User: The target is a DUF4440 domain-containing protein from Nitrosomonadales, or possibly one domain of it: MRLISVIWAYFYQVWANSELIQLNNPLGGILLGYEPIANLYKGIFAGSASVWVALSDIVEFQTDNMVVFAGRETGEFTKGETTVSLAIRTSRIVQWFGADIGWKQTHHHGSIDDPKLLAEYQQAVRGN

The starting design is a 70-residue minibinder: QILRFPPTEEGFKEFLEEAAKELEKYIRRFEEASKSRDREGLRGFLEALRGFSEIMREVAEFKRRLRRSR

The predicted pose of the binder on its target:
Amino acid sequence: MRLISVIWAYFYQVWANSELIQLNNPLGGILLGYEPIANLYKGIFAGSASVWVALSDIVEFQTDNMVVFAGRETGEFTKGETTVSLAIRTSRIVQWFGADIGWKQTHHHGSIDDPKLLAEYQQAVRGN
Amino acid sequence: QILRFPPTEEGFKEFLEEAAKELEKYIRRFEEASKSRDREGLRGFLEALRGFSEIMREVAEFKRRLRRSR
């Protein structure tokens, strides 16, 4: 399907092609390296669930070759008949890899500090 | 806009094609902008994330419309 291949192009454009990249999912766990992170995205795109989040309230912490976008990601998770509103505190680290490659994301951390929301999200993912 | 497409399997197929075209536009813009070291490159990064979010939100909404129509 064309949309799936374009979503993969988006993934490849956002994330650095490096073994030193990391994703910390609000549902738990730490994924280190290109393959584990790509496998997570593959599972999401191949599955019946859908998720989207939008950035807001972003503060930028910048040095010459690195910026951290820190703020909120809000959106939805949907699986079957269940939709959960997501409210995530987020940090995305983006680094400069030279003019040929450009800016690429090397780290994405999300956390949900509302325990009721976290439990609701965990339950929705399991399909309960 | 998902309202332009009927909540049928055919309408969903057409919507997905349009969504892919829109996402490709954001990817091209992101690729070009991200190769500028300055603030324009960083703004491009954020715009690509926002564009992706909007497209995926519309996909989710269309799936809900399709489910309700059946």

Where does it sit on the target?

Expert: All the structures and outcomes here are computed predictions, with nothing measured. The binder's first helix lies along a target helix carrying R2, V6, Y10 and Q13. Its connecting loop meets the target around W96 and W103, and its second helix crosses strands bearing L55, F69 and V94. Each mutant is compared with the baseline, meaning the best design so far.

User: Would the binder lose grip on the target with L16Q+L46F?

Expert: No, its predicted grip stays about the same, so the baseline stands. Binder L46, in the second helix, rests on target F69, and the larger phenylalanine also reaches L55 and I58. In the first helix, Q16 settles against target L3, which the leucine only grazes. The added contact brings no clear gain.

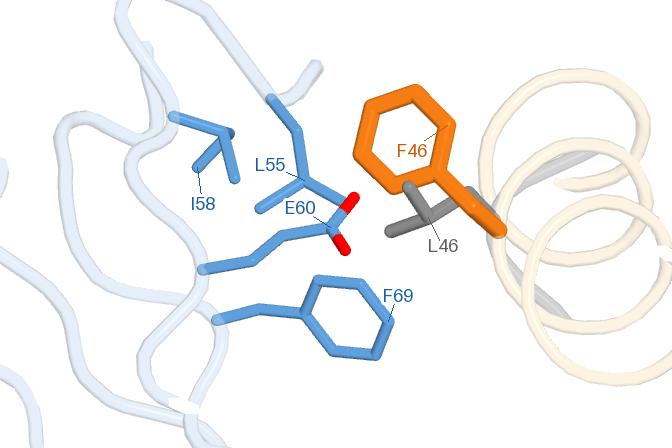
L46F beside target L55, I58, E60 and F69, with the old side chain in gray, the new one in orange and target residues in blue. In every panel, a dashed line is a polar contact in that particular model; the text goes by what most predictions agree on, which may be fewer bonds.

User: Does I27W reduce how well the binder holds on?

Expert: Yes, the predicted hold is reduced, and the substitution is dropped. Binder I27, in the first helix, fits against target V6, A9 and Y10, whereas tryptophan only brushes A9 and Q13. Neighbouring binder residues L23 and F30 also lose touch with target I7 and V14, respectively. The indole is probably too bulky to lie between the two helices.

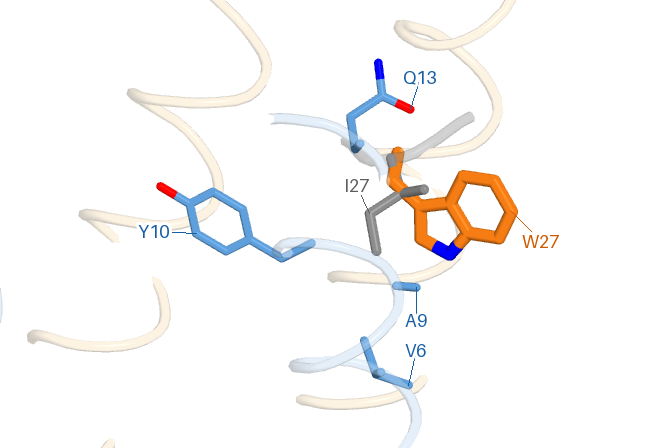
I27W with target V6, A9, Y10 and Q13.

User: How does R39L+V59N affect recognition of the target?

Expert: Predicted recognition suffers badly, so neither is kept. Binder R39, at the start of the second helix, forms a salt bridge with target E60, which leucine cannot do. Farther along, position 59 hardly meets target L3 as either residue, but binder L23 and M56 both come away from target I7. The lost charge pair could be responsible, or asparagine could be unsettling the binder's helix; this mutant cannot separate the two.

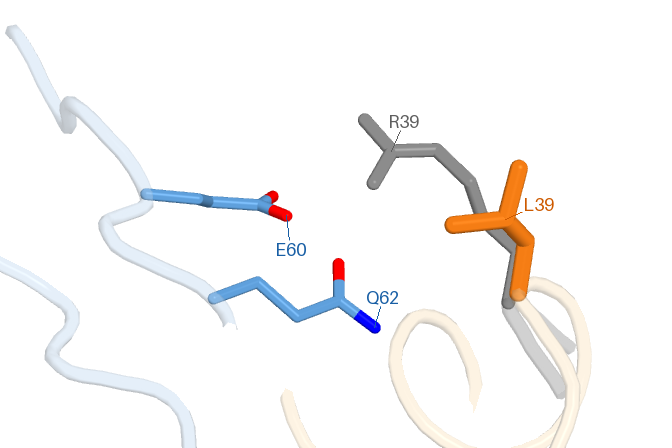
R39L with target E60 and Q62.

User: Does S34A make it bind better?

Expert: No, predicted binding stays about the same, and the serine remains. Binder position 34, at the end of the first helix, makes a backbone-to-backbone hydrogen bond with target W103. Alanine preserves that bond, which suggests the serine hydroxyl adds little.

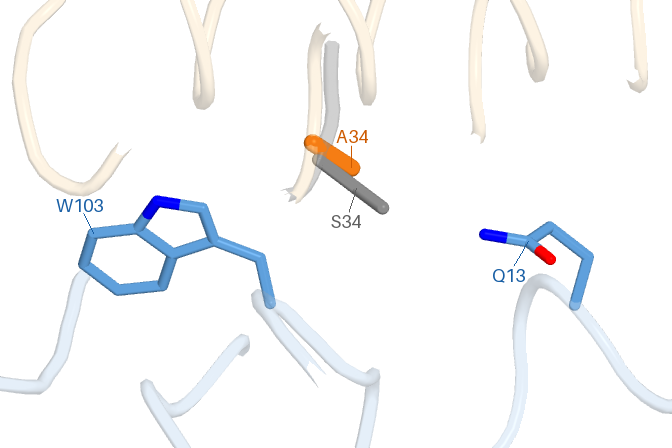
S34A with target Q13 and W103.

User: Would A19L+F30Y loosen its grip?

Expert: Yes, the modelled grip loosens, and the pair is discarded. Both positions are in the binder's first helix. F30 lies against target Q13 and V14, while tyrosine keeps only a glancing contact with Q13. L19 finds no stable partner where alanine skims target L3, and binder E17 loses its salt bridge to target R2. The tyrosine hydroxyl may fit poorly, though A19L could share the blame.

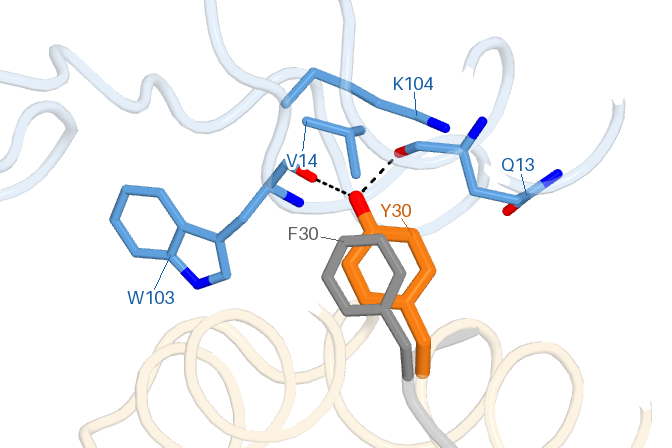
F30Y with target Q13, V14, W103 and K104.

User: Is the hold any weaker with S34Y?

Expert: Yes, the hold is predicted to weaken, so the baseline is unchanged. Binder Y34 retains the backbone bond to target W103, and also leans on Q13 and hydrogen-bonds to its backbone. However, binder E31 loses target Q13, F45 loses Q105, and R67 loses its salt bridge to E81. Making room for the ring seems to cost more than its new contacts return.

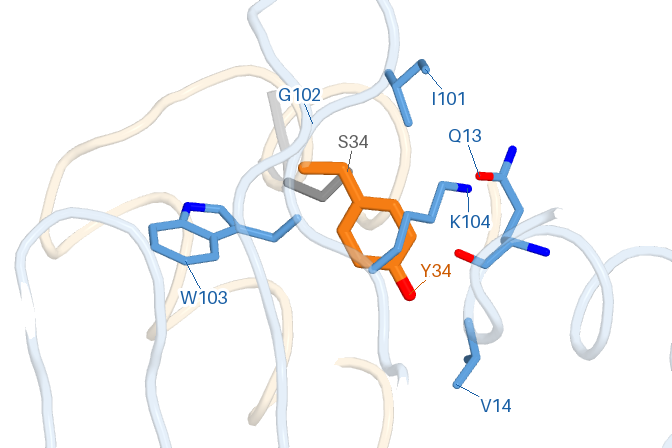
S34Y with target Q13, V14, W103 and nearby residues.

User: What does K21H+R37Y do to recognition?

Expert: Recognition looks essentially the same in the predictions, and the pair is not adopted. In the binder's loop, R37 hydrogen-bonds to target N65 and the D64 backbone while resting on W96. Tyrosine gives up the N65 bond but keeps the one to D64, lies against D64, W96 and W103, and bonds to W103 through its backbone. That may be an even trade. Binder position 21, in the first helix, scarcely reaches target R2 either way.

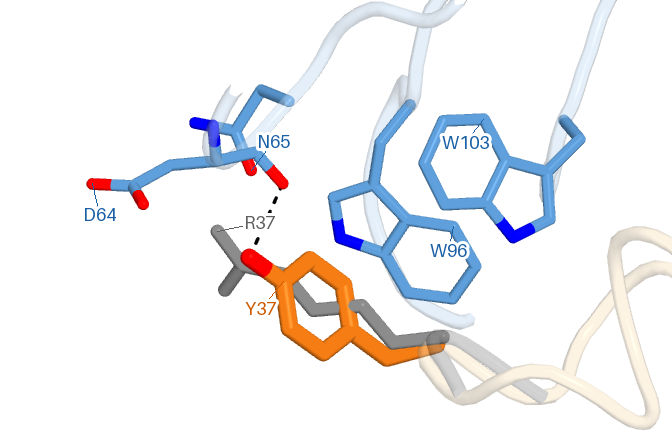
R37Y with target D64, N65, W96 and W103.

User: Does E31K+L46Y improve binding?

Expert: No, computed binding is about level, so neither is carried forward. Binder position 31, in the first helix, touches target Q13 with either charge. Y46 extends from target F69 to L55 and I58, just as phenylalanine does. This hydrophobic patch apparently has room for a ring without needing one.

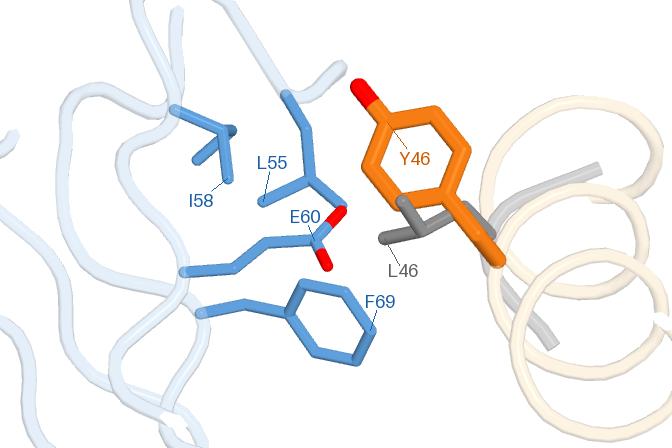
L46Y with target L55, I58, E60 and F69.

User: Would the L49Q mutant lose grip?

Expert: No, its grip is predicted to tighten, and it becomes the baseline. Binder L49, midway along the second helix, sits against target L55 and R92. Glutamine stays on L55 and hydrogen-bonds to target Y10. Elsewhere, binder I27, K35 and F45 pick up target Q13, I101 and F69, respectively, although the binder's R67 salt bridge to target E81 goes. The likely reason for the gain is that this spot is partly polar, and an amide can satisfy the tyrosine hydroxyl where leucine cannot.

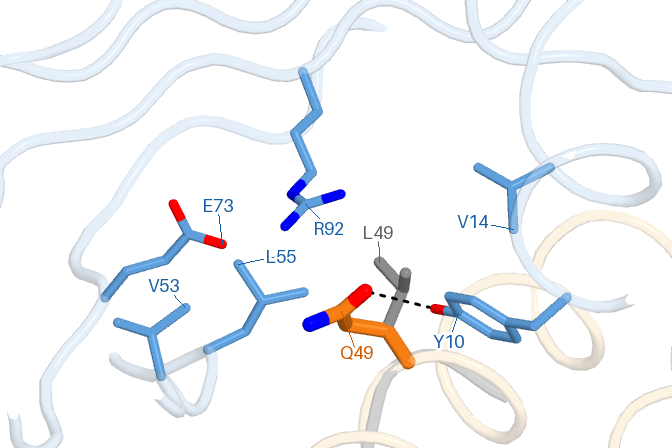
L49Q with target Y10, L55, R92 and nearby residues.

User: Does R37N reduce the hold of that new baseline?

Expert: No, the predicted hold is largely unaffected, and arginine stays. The shorter asparagine in the binder's loop loses the hydrogen bonds to target N65 and W103 but still lies on W96. Those bonds therefore seem dispensable.

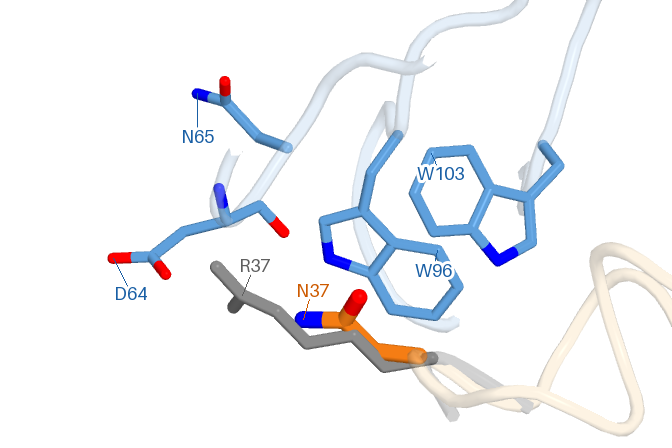
R37N with target D64, N65, W96 and W103.

User: How is recognition affected by L23A+F30Q?

Expert: Recognition suffers severely in the model, and both are rejected. In the first helix, binder L23 covers target V6, I7 and Y10, while alanine reaches only V6. Glutamine at 30 loses the phenylalanine's contact with target V14 and hardly meets Q13. Binder A20 also lifts off target L3, and E24 and I27 off V6. Stripping hydrophobic bulk from this face probably unseats the helix, though each substitution's share is unknown.

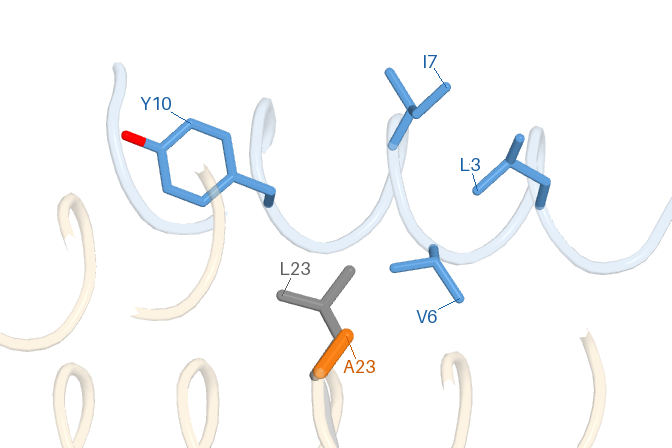
L23A with target L3, V6, I7 and Y10.

User: Does E17M+F52M bind better?

Expert: No, expected binding stays about the same, so the baseline holds. In the binder's first helix, M17 abandons the glutamate's salt bridge to target R2. In the second, M52 covers target I7 and Y10 as phenylalanine does. This suggests that the salt bridge is optional and that a flexible hydrophobic chain can stand in for the ring.

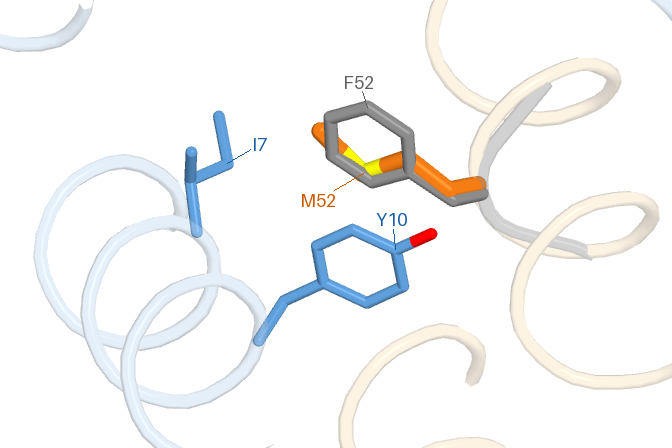
F52M with target I7 and Y10.

User: Would R37M+R39Y cost it any grip?

Expert: No, the computed grip is about the same, and the pair is left out. Binder M37 swaps the arginine's hydrogen bonds for packing against target D64 and N65, and remains on W96. Binder Y39 replaces the salt bridge to target E60 with a hydrogen bond. A positive charge thus looks unnecessary at 39, although a polar partner for E60 may still help.

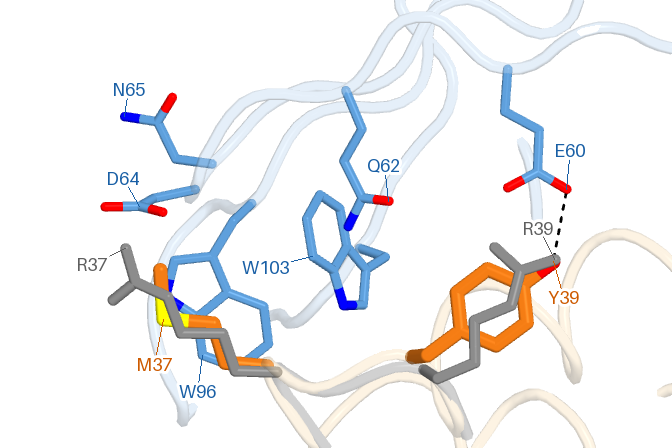
R37M+R39Y with target E60, D64, N65, W96 and nearby residues.

User: Does S34Y reduce the hold now that the baseline carries Q49?

Expert: Yes, the predicted hold falls sharply, and serine is retained. Binder Y34 again presses on target Q13 and keeps the backbone bond to W103. Along the same helix, binder L23, I27 and F30 lose target I7, V6 and Q13, respectively. With alanine tolerated and tyrosine unfavorable in both backgrounds, the likeliest explanation is a shortage of space.

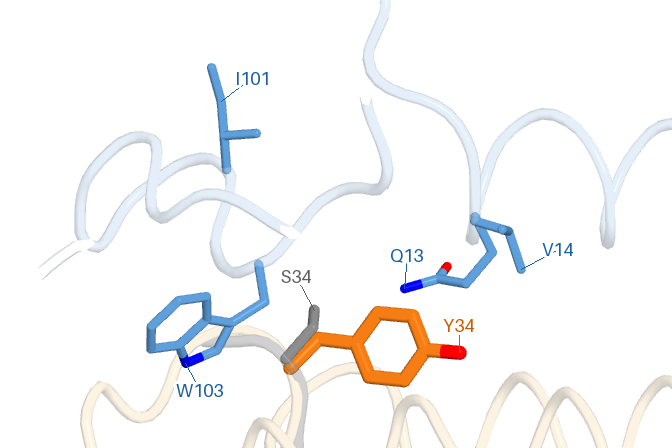
S34Y with target Q13, V14, I101 and W103.

User: What effect does F45Y+A48L have on recognition?

Expert: Predicted recognition improves, making this mutant the baseline. Both positions are in the binder's second helix. F45 contacts target F69, R92, V94 and Q105; tyrosine keeps all but R92 and adds a hydrogen bond to Q105. L48 rests on target Y10, which alanine hardly reaches, and binder Q49 now packs against that ring too, though binder F30 loses target V14. The new hydrogen bond and the fuller cover of Y10 are both plausible causes, and neither substitution is tested alone.

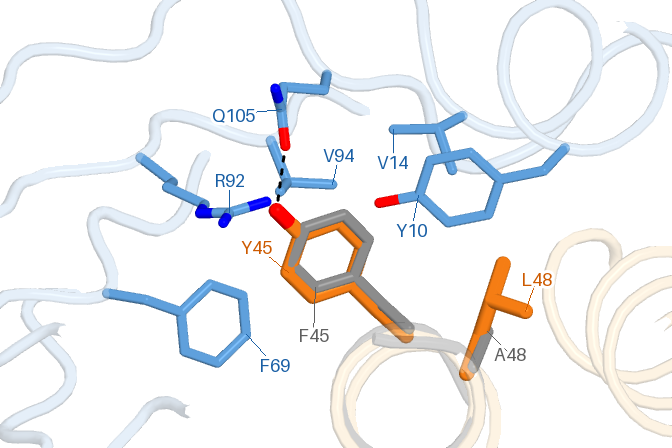
F45Y+A48L with target Y10, F69, V94, Q105 and nearby residues.

User: Does K21R+K35L raise binding?

Expert: No, modelled binding stays about the same, and neither is kept. Binder K35, at the end of the first helix, touches target D100 and I101 and hydrogen-bonds to the D100 backbone. Leucine keeps only the I101 contact, so D100 appears to be a minor partner. Binder R21, like the lysine, only skims target R2.

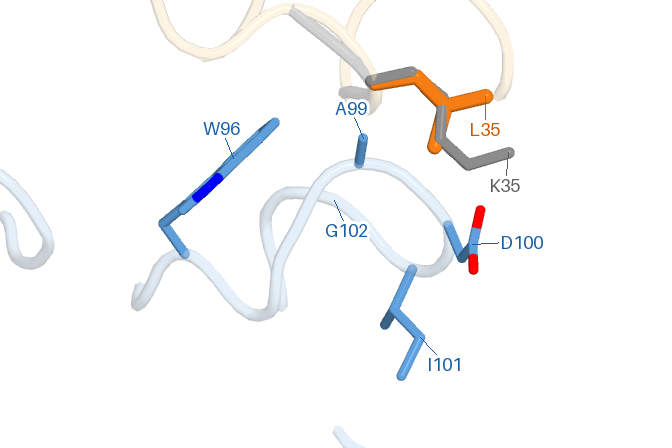
K35L with target D100, I101 and nearby residues.

User: Would K63R make it lose grip?

Expert: No, its predicted grip is about the same, so the baseline stands. Late in the binder's second helix, arginine hydrogen-bonds to target S50, which lysine only approaches. Meanwhile binder K35 loses its bond to the target D100 backbone. A new bond at the rim, probably competing with water, may be worth little.

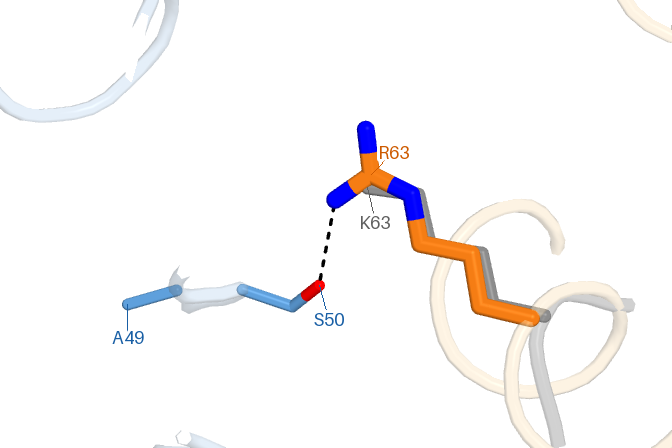
K63R with target A49 and S50.

User: Which design comes out best overall?

Expert: The one carrying F45Y+A48L+L49Q. It is predicted to bind far better than the starting design, and its modelled interface is a confident one, in which binder Q49 hydrogen-bonds to both Y10 and R92 of the target.

Its sequence is: QILRFPPTEEGFKEFLEEAAKELEKYIRRFEEASKSRDREGLRGYLELQRGFSEIMREVAEFKRRLRRSR

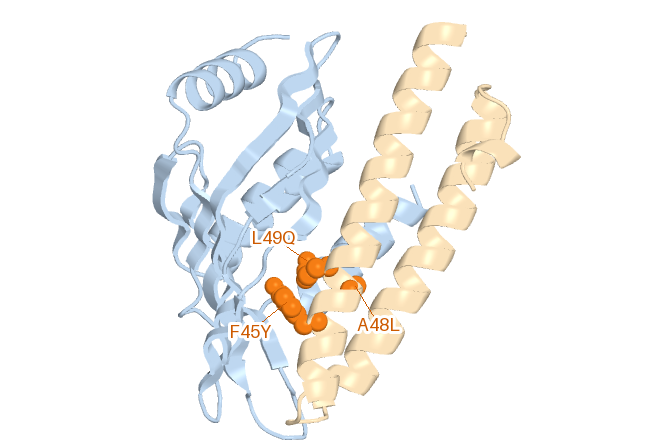
The whole final complex, with the target in pale blue, the binder in pale orange and side chains that differ from the start as orange spheres.

User: What does this target want from a binder?

Expert: The predictions favor a well-fitted hydrophobic face against the target helix, with binder L23, I27 and F30 covering V6, I7, A9, Y10 and Q13, and phenylalanine or methionine at 52. On the second helix, they favor glutamine at 49 to bond with target Y10, along with the pairing of tyrosine at 45, bonded to target Q105, and leucine at 48, resting on Y10. Binder position 46 accepts leucine or an aromatic residue over target F69. Position 34 is best kept small, leaving its backbone to pair with target W103.

Binder positions 17, 21, 31, 35, 37 and 63 look tolerant, and extra contact at the rim brings no clear predicted benefit. The predictions argue against bulky rings at 27 and 34. They also disfavor L23A+F30Q, A19L+F30Y and R39L+V59N, although the cost within each pair cannot be assigned to one substitution.